The target is the aromatic-ring-hydroxylating dioxygenase subunit beta from Pseudomonadota.

Target sequence: MTGGLFTEDALSRFVEDEVALLDAGRYDDWLGLFAADGHYWVPLLGARQADPHTHNSIAYEDRLLLQLRIERLKNPRAHSQHPPSQGQHVLQRSRMESVDPGSGVAVLRTPFVYVEARGERELMLTGRYRHTLVREAGALRMQQKRVDLLQPERPLPAIQLFI

Starting minibinder sequence: RTIEEEYILKKARENMKFDLELAKKVIKKNGKGKSEEELDELYEQLKNRLQRYLEDGNIHALRIIFF

Co-folded model of the target and the binder:
Amino acid sequence: MTGGLFTEDALSRFVEDEVALLDAGRYDDWLGLFAADGHYWVPLLGARQADPHTHNSIAYEDRLLLQLRIERLKNPRAHSQHPPSQGQHVLQRSRMESVDPGSGVAVLRTPFVYVEARGERELMLTGRYRHTLVREAGALRMQQKRVDLLQPERPLPAIQLFI
Amino acid sequence: RTIEEEYILKKARENMKFDLELAKKVIKKNGKGKSEEELDELYEQLKNRLQRYLEDGNIHALRIIFF
């Protein structure tokens, strides 16, 4: 065993921890969970979209773009974000889709409900994550956080935070 | 394109200057070990990506990136 990084319990805990950082508004810490080449991807066609380049995405962001969004969230002059939003994630148990201890890559699927509240409005998004997790510098990192929304082609309100 | 989509595009274009200010801050934070010329290039690349979002008119991305 490679020390427990690639057990179902450790991988599931990583997924729980990453969304807990989002719920706590700890966005710099959350960004640090991405691998150097990591991406956050919300495909427009949901689970049926195989490639971010063949169709548009609701979001397809590397660390630099993620950091830009985080700097906006932290800036008091970002008037479009007032009143500020609050998010809450609720997860079902993660399932290991695949693991390759030799290469240090694992894939997890996790059903979720995400609620984002802003003023008197709430939005609720549901779907499944696919986390591609790698070992980087002795720790788990997200090479990809993919968000497959349920019915992603319907009209969506503004999503200010991270799903 | 709906009326709401035209509004989103208009507001994203108006917000571009603010996002370029944020981009400069982001590039500076990622600047450890880089020359001023390297930082300038990273900034231009990020600026060009933002301009491409505006040109492409992907309403979902505009709502996320510029708002």

All structures and binding outcomes here are computed predictions, and none has been checked by experiment.

The first mutant pairs H60G with A61L in the binder's third helix, where His60 rests on the target's Ile58 and Ala61 only grazes it. This variant is predicted to lose a great deal of affinity. Gly60 makes no lasting contact, and Leu61 merely brushes target Ile58 and Ala59. Glycine removes a packing surface and may loosen the helix, though either swap could be responsible. The starting design remains the current lead.

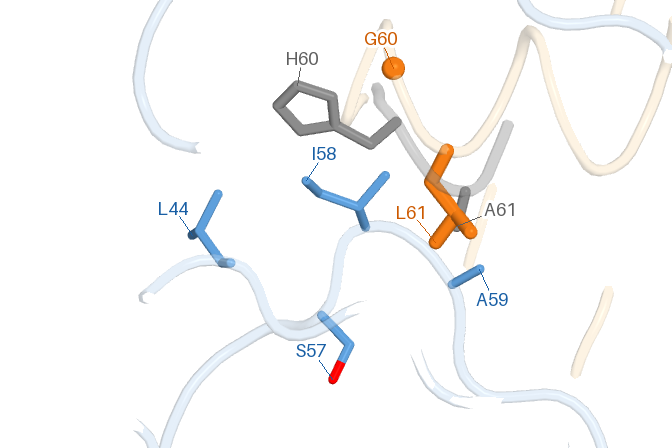
H60G and A61L, with old side chains in gray, new ones in orange, and target Leu44, Ser57, Ile58 and Ala59 in blue. Each close-up shows one of several predicted models, with close polar atoms joined by dashes; only those that persist from model to model count as bonds in the text.

F18W enlarges a ring in the binder's first helix that lies against target Asn75, Arg77 and Ala78. The predicted binding outlook is strongly negative. Trp18 keeps only Arg77, and the salt bridge from binder Glu21 to that arginine disappears. The bulkier indole probably fits this surface less well than a phenyl ring.

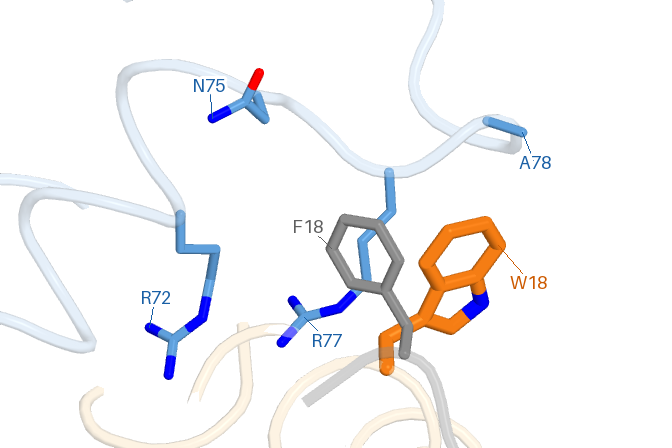
F18W beside target Arg72, Asn75, Arg77 and Ala78.

The next mutant changes the same phenylalanine with F18M and adds K29Y. Binder Lys29 forms a salt bridge with target Glu71, while sitting near the like charge of target Lys74. With these swaps, the binder is expected to bind less tightly. Met18 reaches only target Ala78, and Tyr29 skims Gln67 and Glu71. Both the reduced packing and the missing charge pair could contribute.

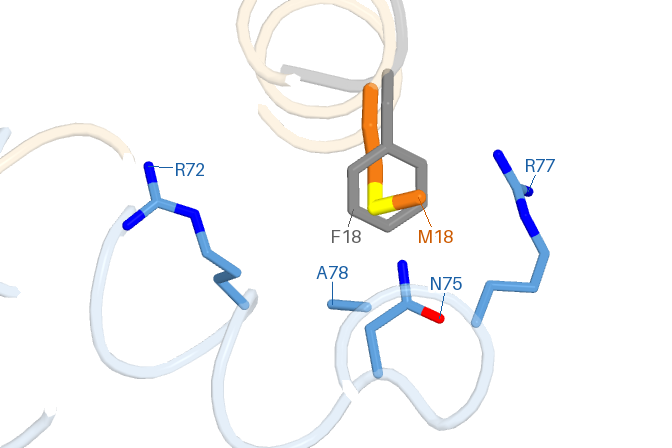
F18M with target Arg72, Asn75, Arg77 and Ala78.

F66V and F67S replace the binder's two terminal phenylalanines, which make backbone hydrogen bonds: Phe66 to target Arg72, and Phe67 to target Ser80 and Gln81. Per the model, the pair probably impairs recognition of the target severely. Val66 hardly meets Arg72, while Ser67 keeps the Ser80 bond and lies against target Gln81 and Gln160. Backbone bonds need no particular side chain, so the rings may have been helping to position this end of the binder.

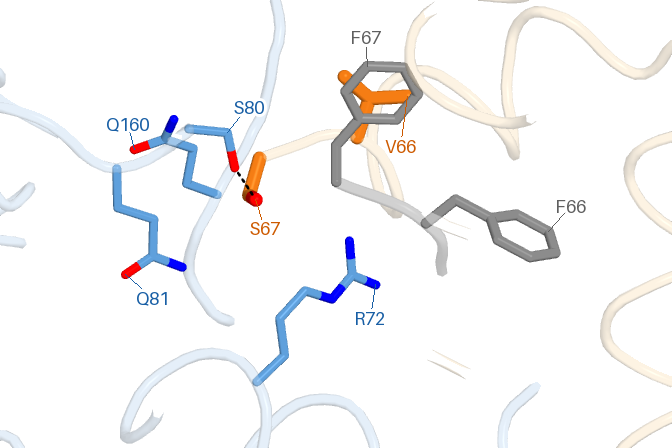
F66V and F67S near target Arg72, Ser80, Gln81 and Gln160.

A61P puts proline in the third helix, in place of the alanine that grazes target Ile58. Against the current lead, this variant loses on predicted affinity. Pro61 touches target Ser57 and Ile58 only lightly, and distant contacts fade, including that of binder Tyr53 with target Leu65. Proline's rigid backbone may alter how the whole binder sits.

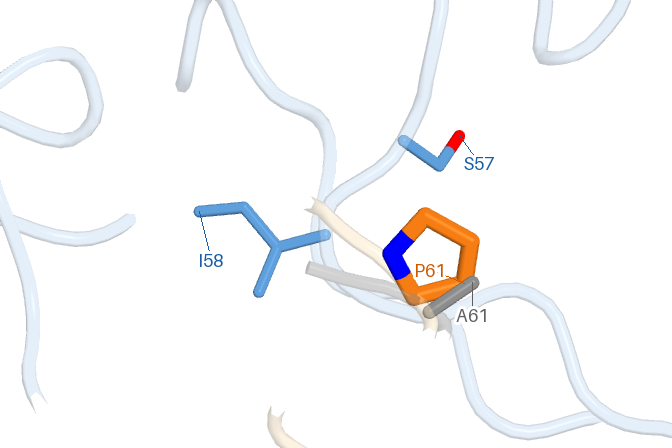
A61P next to target Ser57 and Ile58.

A61P now comes with I64S, at a binder isoleucine that nestles against target Ile58 and Arg69. The modelled grip on the target is much looser than the current lead's. Neither new residue holds a steady contact. Since proline alone costs less, the extra damage probably comes from trading a branched hydrophobic side chain for a small polar one.

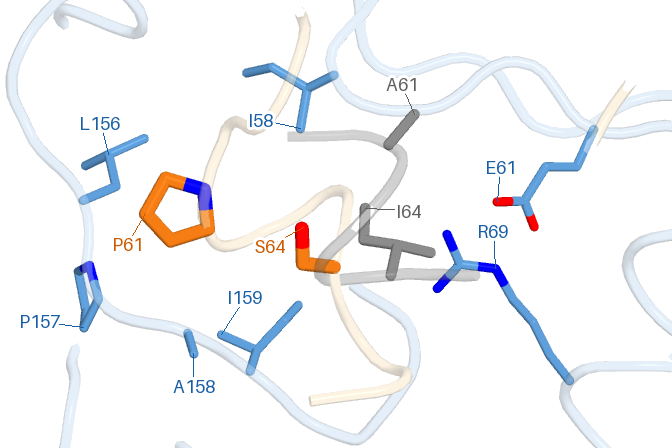
I64S and A61P, with target residues including Ile58, Glu61, Arg69 and Ile159.

V26N and R49L alter two helices at once. In the first, binder Val26 sits among target Leu64, Gln67, Leu68 and Glu71; in the second, binder Arg49 pairs with target Asp62 and leans on Leu65. This variant is predicted to lose affinity heavily. No reliable bound arrangement emerges, so there are no new contacts to read. A polar amide among leucines and a deleted salt bridge are both plausible causes.

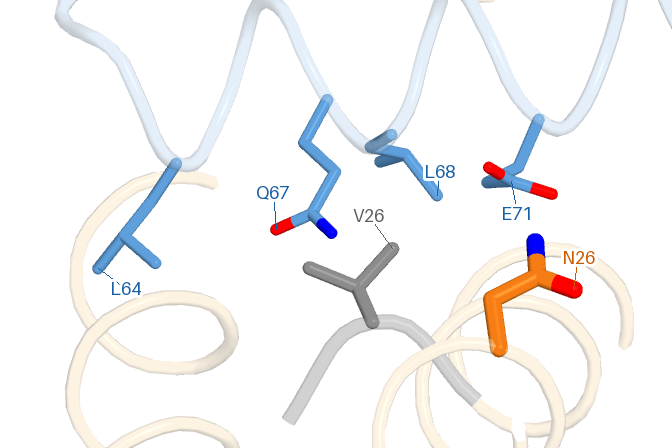
V26N with target Leu64, Gln67, Leu68 and Glu71.

D19M replaces a first-helix aspartate that forms a salt bridge with target Arg72. The computed binding outlook is likely positive. Met19 settles against target Leu68. Binder Ile64 gains a backbone hydrogen bond to Arg72, while the terminal phenylalanines lose their backbone bonds to the target. Covering a leucine with a flexible nonpolar chain may be worth more than a charge pair that competes with water. This mutant becomes the current lead.

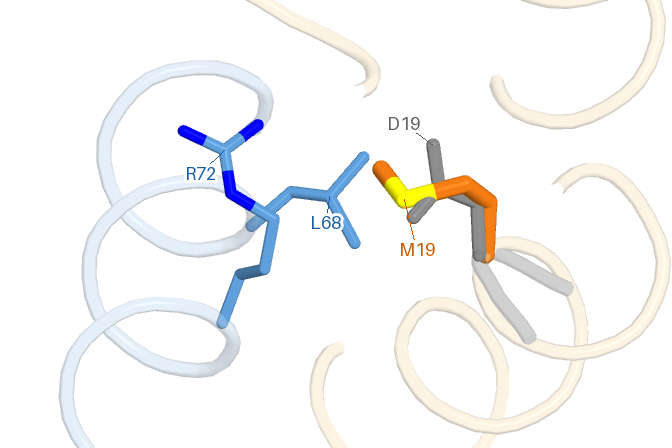
D19M beside target Leu68 and Arg72.

On that background, D56F changes a second-helix aspartate that has no stable contact with the target. With this swap, the binder is expected to bind about as tightly. Phe56 only brushes target Asn56, which suggests that the ring is too peripheral to bury much surface. The swap is not carried forward.

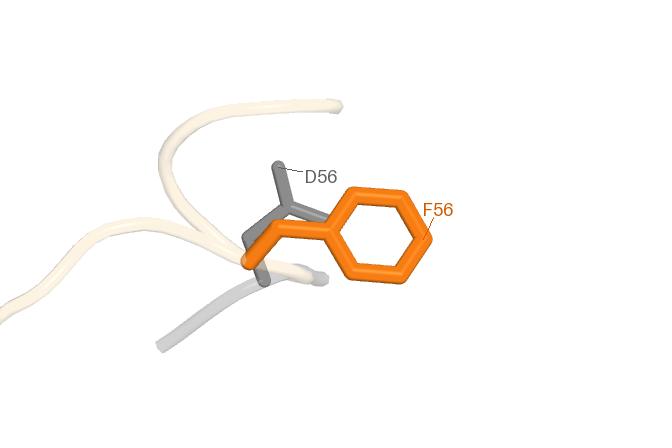
D56F, with no target residue close enough to be drawn.

A23D and L50M both involve target Leu68, which binder Ala23 grazes from the first helix and binder Leu50 presses on from the second. Per the model, they probably do major harm to recognition. Asp23 contacts Leu68 and forms a salt bridge with target Arg72, but Met50 loses touch, the binder shifts, and its Met19 leaves Leu68. The new charge pair apparently cannot make up for disturbing this hydrophobic patch, though the effects of the two swaps cannot be separated.

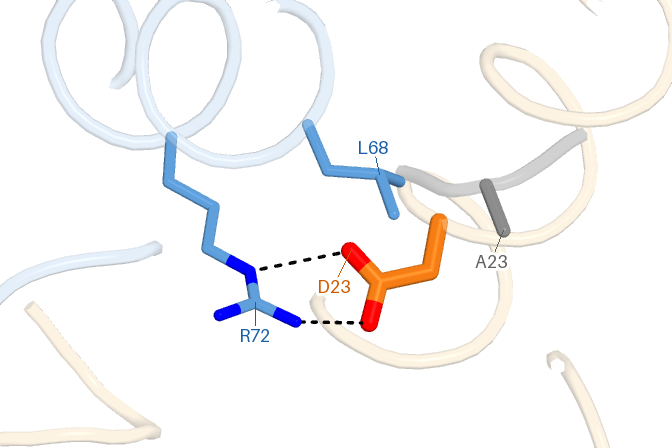
A23D near target Leu68 and Arg72.

Next come L46F and F67L. Binder Leu46, in the second helix, touches target Leu64, and the terminal Phe67 now only skims target Arg72 and Gln160. Against the current lead, this variant wins on predicted affinity. Phe46 spans target Leu64, Leu65 and Leu68, while Leu67 makes a backbone hydrogen bond to Arg72, which binder Met19 now also contacts. Broader coverage of the leucines is a plausible reason, but either swap may contribute. Both join D19M in the current lead.

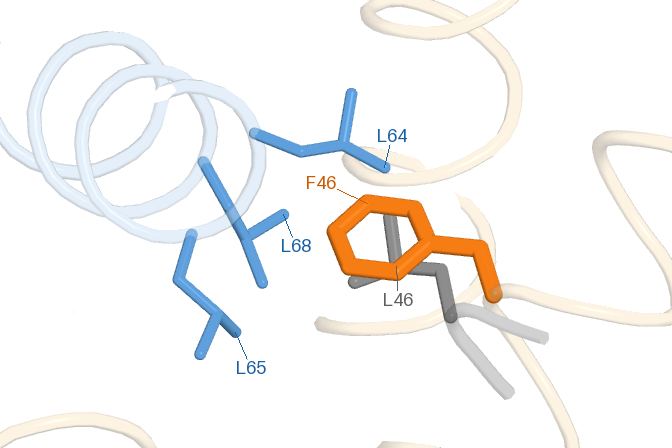
L46F with target Leu64, Leu65 and Leu68.

I27S and R63N replace a first-helix isoleucine that rests on target Leu64 and a third-helix arginine that hydrogen-bonds to the backbone of target Leu156. The predicted grip is far looser than before. The binder cannot be placed with confidence, so contacts offer no explanation. On chemical grounds, serine would cover less of the leucine, and asparagine may be too short to reach the backbone.

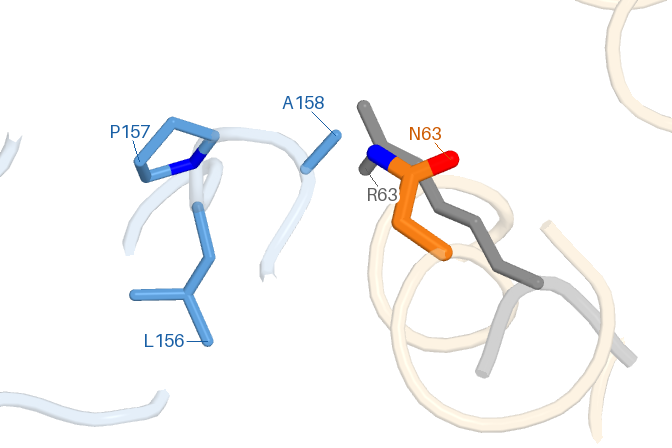
R63N with target Leu156, Pro157 and Ala158.

F46M and F66D remove two binder rings, one spanning the three target leucines and the other now just grazing target Arg72. This variant is computed to lose much of its affinity. Met46 still reaches all three leucines and Asp66 makes a backbone hydrogen bond to Arg72, although binder Glu21 loses its salt bridge with target Arg77. The contacts at the swapped positions do not explain so large a drop.

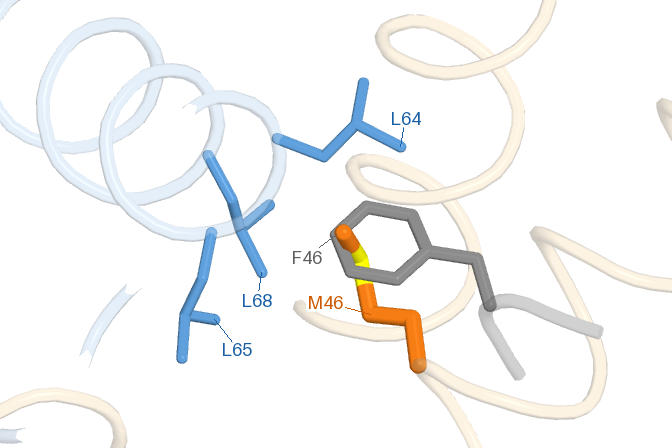
F46M beside target Leu64, Leu65 and Leu68.

V26H changes only the binder valine seated among target Leu64, Gln67, Leu68 and Glu71. The modelled binding outlook is sharply negative. His26 hydrogen-bonds to Gln67 and Glu71 but gives up both leucines, and binder Asn30 loses its own bond to Gln67. Snug nonpolar packing seems to matter more here than added polar bonds.

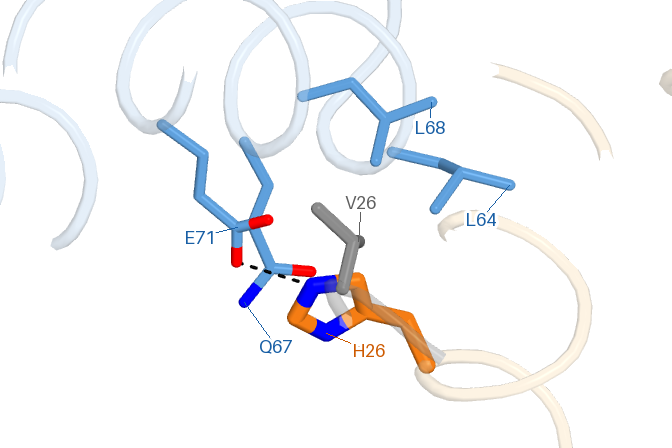
V26H among target Leu64, Gln67, Leu68 and Glu71.

V26F alters that valine again, together with F18I at the binder ring that now lies on target Asn75 and Arg77. With both swaps, the binder is expected to bind much less tightly. Ile18 has no steady partner, Phe26 misses target Leu64, and the salt bridge from binder Lys29 to target Glu71 breaks. Position 26 may need compactness as well as hydrophobicity, although the lost ring at position 18 could also account for the result.

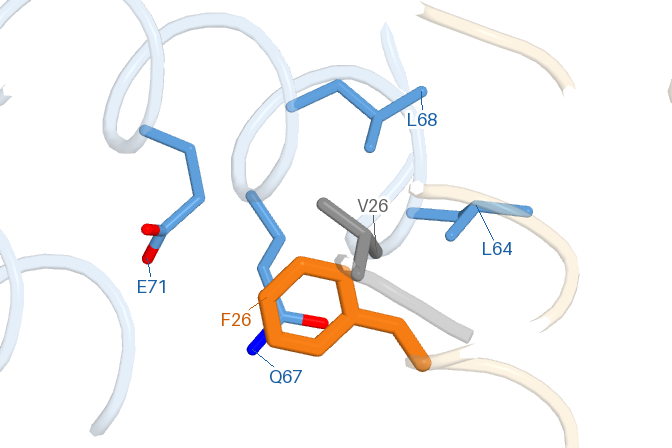
V26F with target Leu64, Gln67, Leu68 and Glu71.

F66E on its own replaces the third-helix phenylalanine that lightly touches target Arg72. Per the model, it probably impairs recognition badly. Glu66 makes a backbone hydrogen bond to Arg72, while binder Arg63 loses its bond to target Leu156. Every mutant lacking Phe66 has fared poorly, so the ring may support the binder's own structure near the interface. This also suggests that F66D could explain the loss seen when it accompanies F46M.

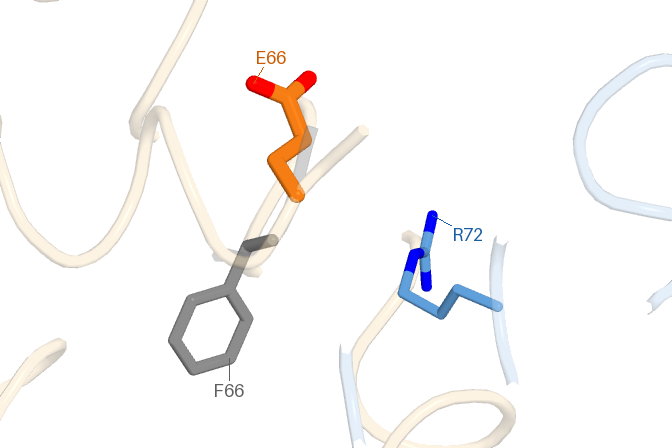
F66E next to target Arg72.

F46I puts a branched aliphatic side chain in place of the binder ring covering target Leu64, Leu65 and Leu68. Against the current lead, the variant loses on computed affinity. Ile46 reaches only Leu64, much as leucine did just before the ring was introduced. That supports the idea that reach across this patch matters.

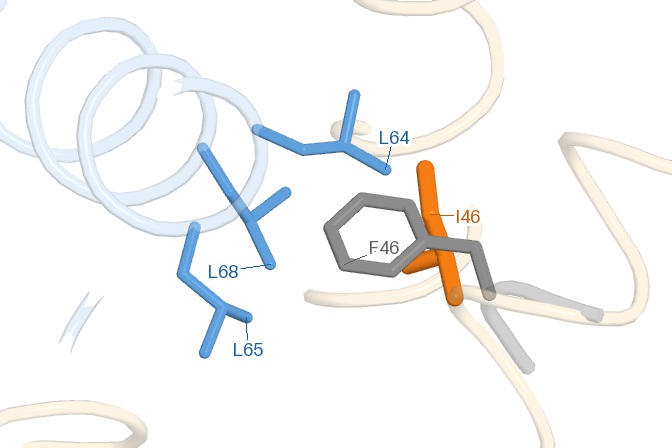
F46I near target Leu64, Leu65 and Leu68.

The best design overall carries D19M, L46F and F67L. It is predicted to bind far better than the starting design, and its interface is modelled with confidence.

Final sequence: RTIEEEYILKKARENMKFMLELAKKVIKKNGKGKSEEELDELYEQFKNRLQRYLEDGNIHALRIIFL

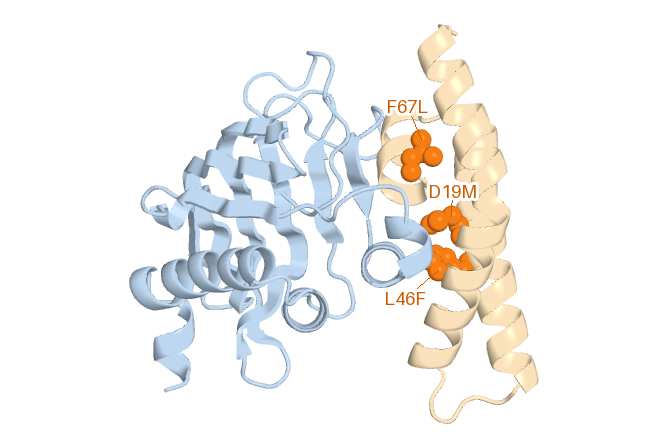
The whole final complex, with the target in pale blue, the binder in pale orange and the side chains that differ from the start as orange spheres.

The predictions favor a binder that covers the target's Leu64, Leu65 and Leu68 with well-fitted nonpolar side chains. On the binder, that means a flexible methionine at 19, a compact valine at 26 and a broad phenylalanine at 46, with Ile27, Leu50 and Tyr53 completing the cover. To either side, they favor binder Phe18 against target Asn75 and Arg77, and binder His60 and a hydrophobic Ile64 against target Ile58.

Polar contacts surround this core in the favored design. Binder Glu21, Lys29 and Arg49 pair with target Arg77, Glu71 and Asp62, respectively. Binder Asn30 bonds to target Gln67, binder Arg63 reaches the backbone of target Leu156, and the binder's tail makes backbone hydrogen bonds with target Arg72. Leucine is acceptable at the end of that tail, but Phe66 is best kept despite its slight contact with the target.

The predictions argue against polar or bulky residues at binder position 26, replacements for the phenyl ring at 18, shorter reach at 46, proline at 61, a small polar residue at 64 and an acid at 66. They also discourage adding a hydrogen bond or salt bridge at the expense of packing on the target's leucines.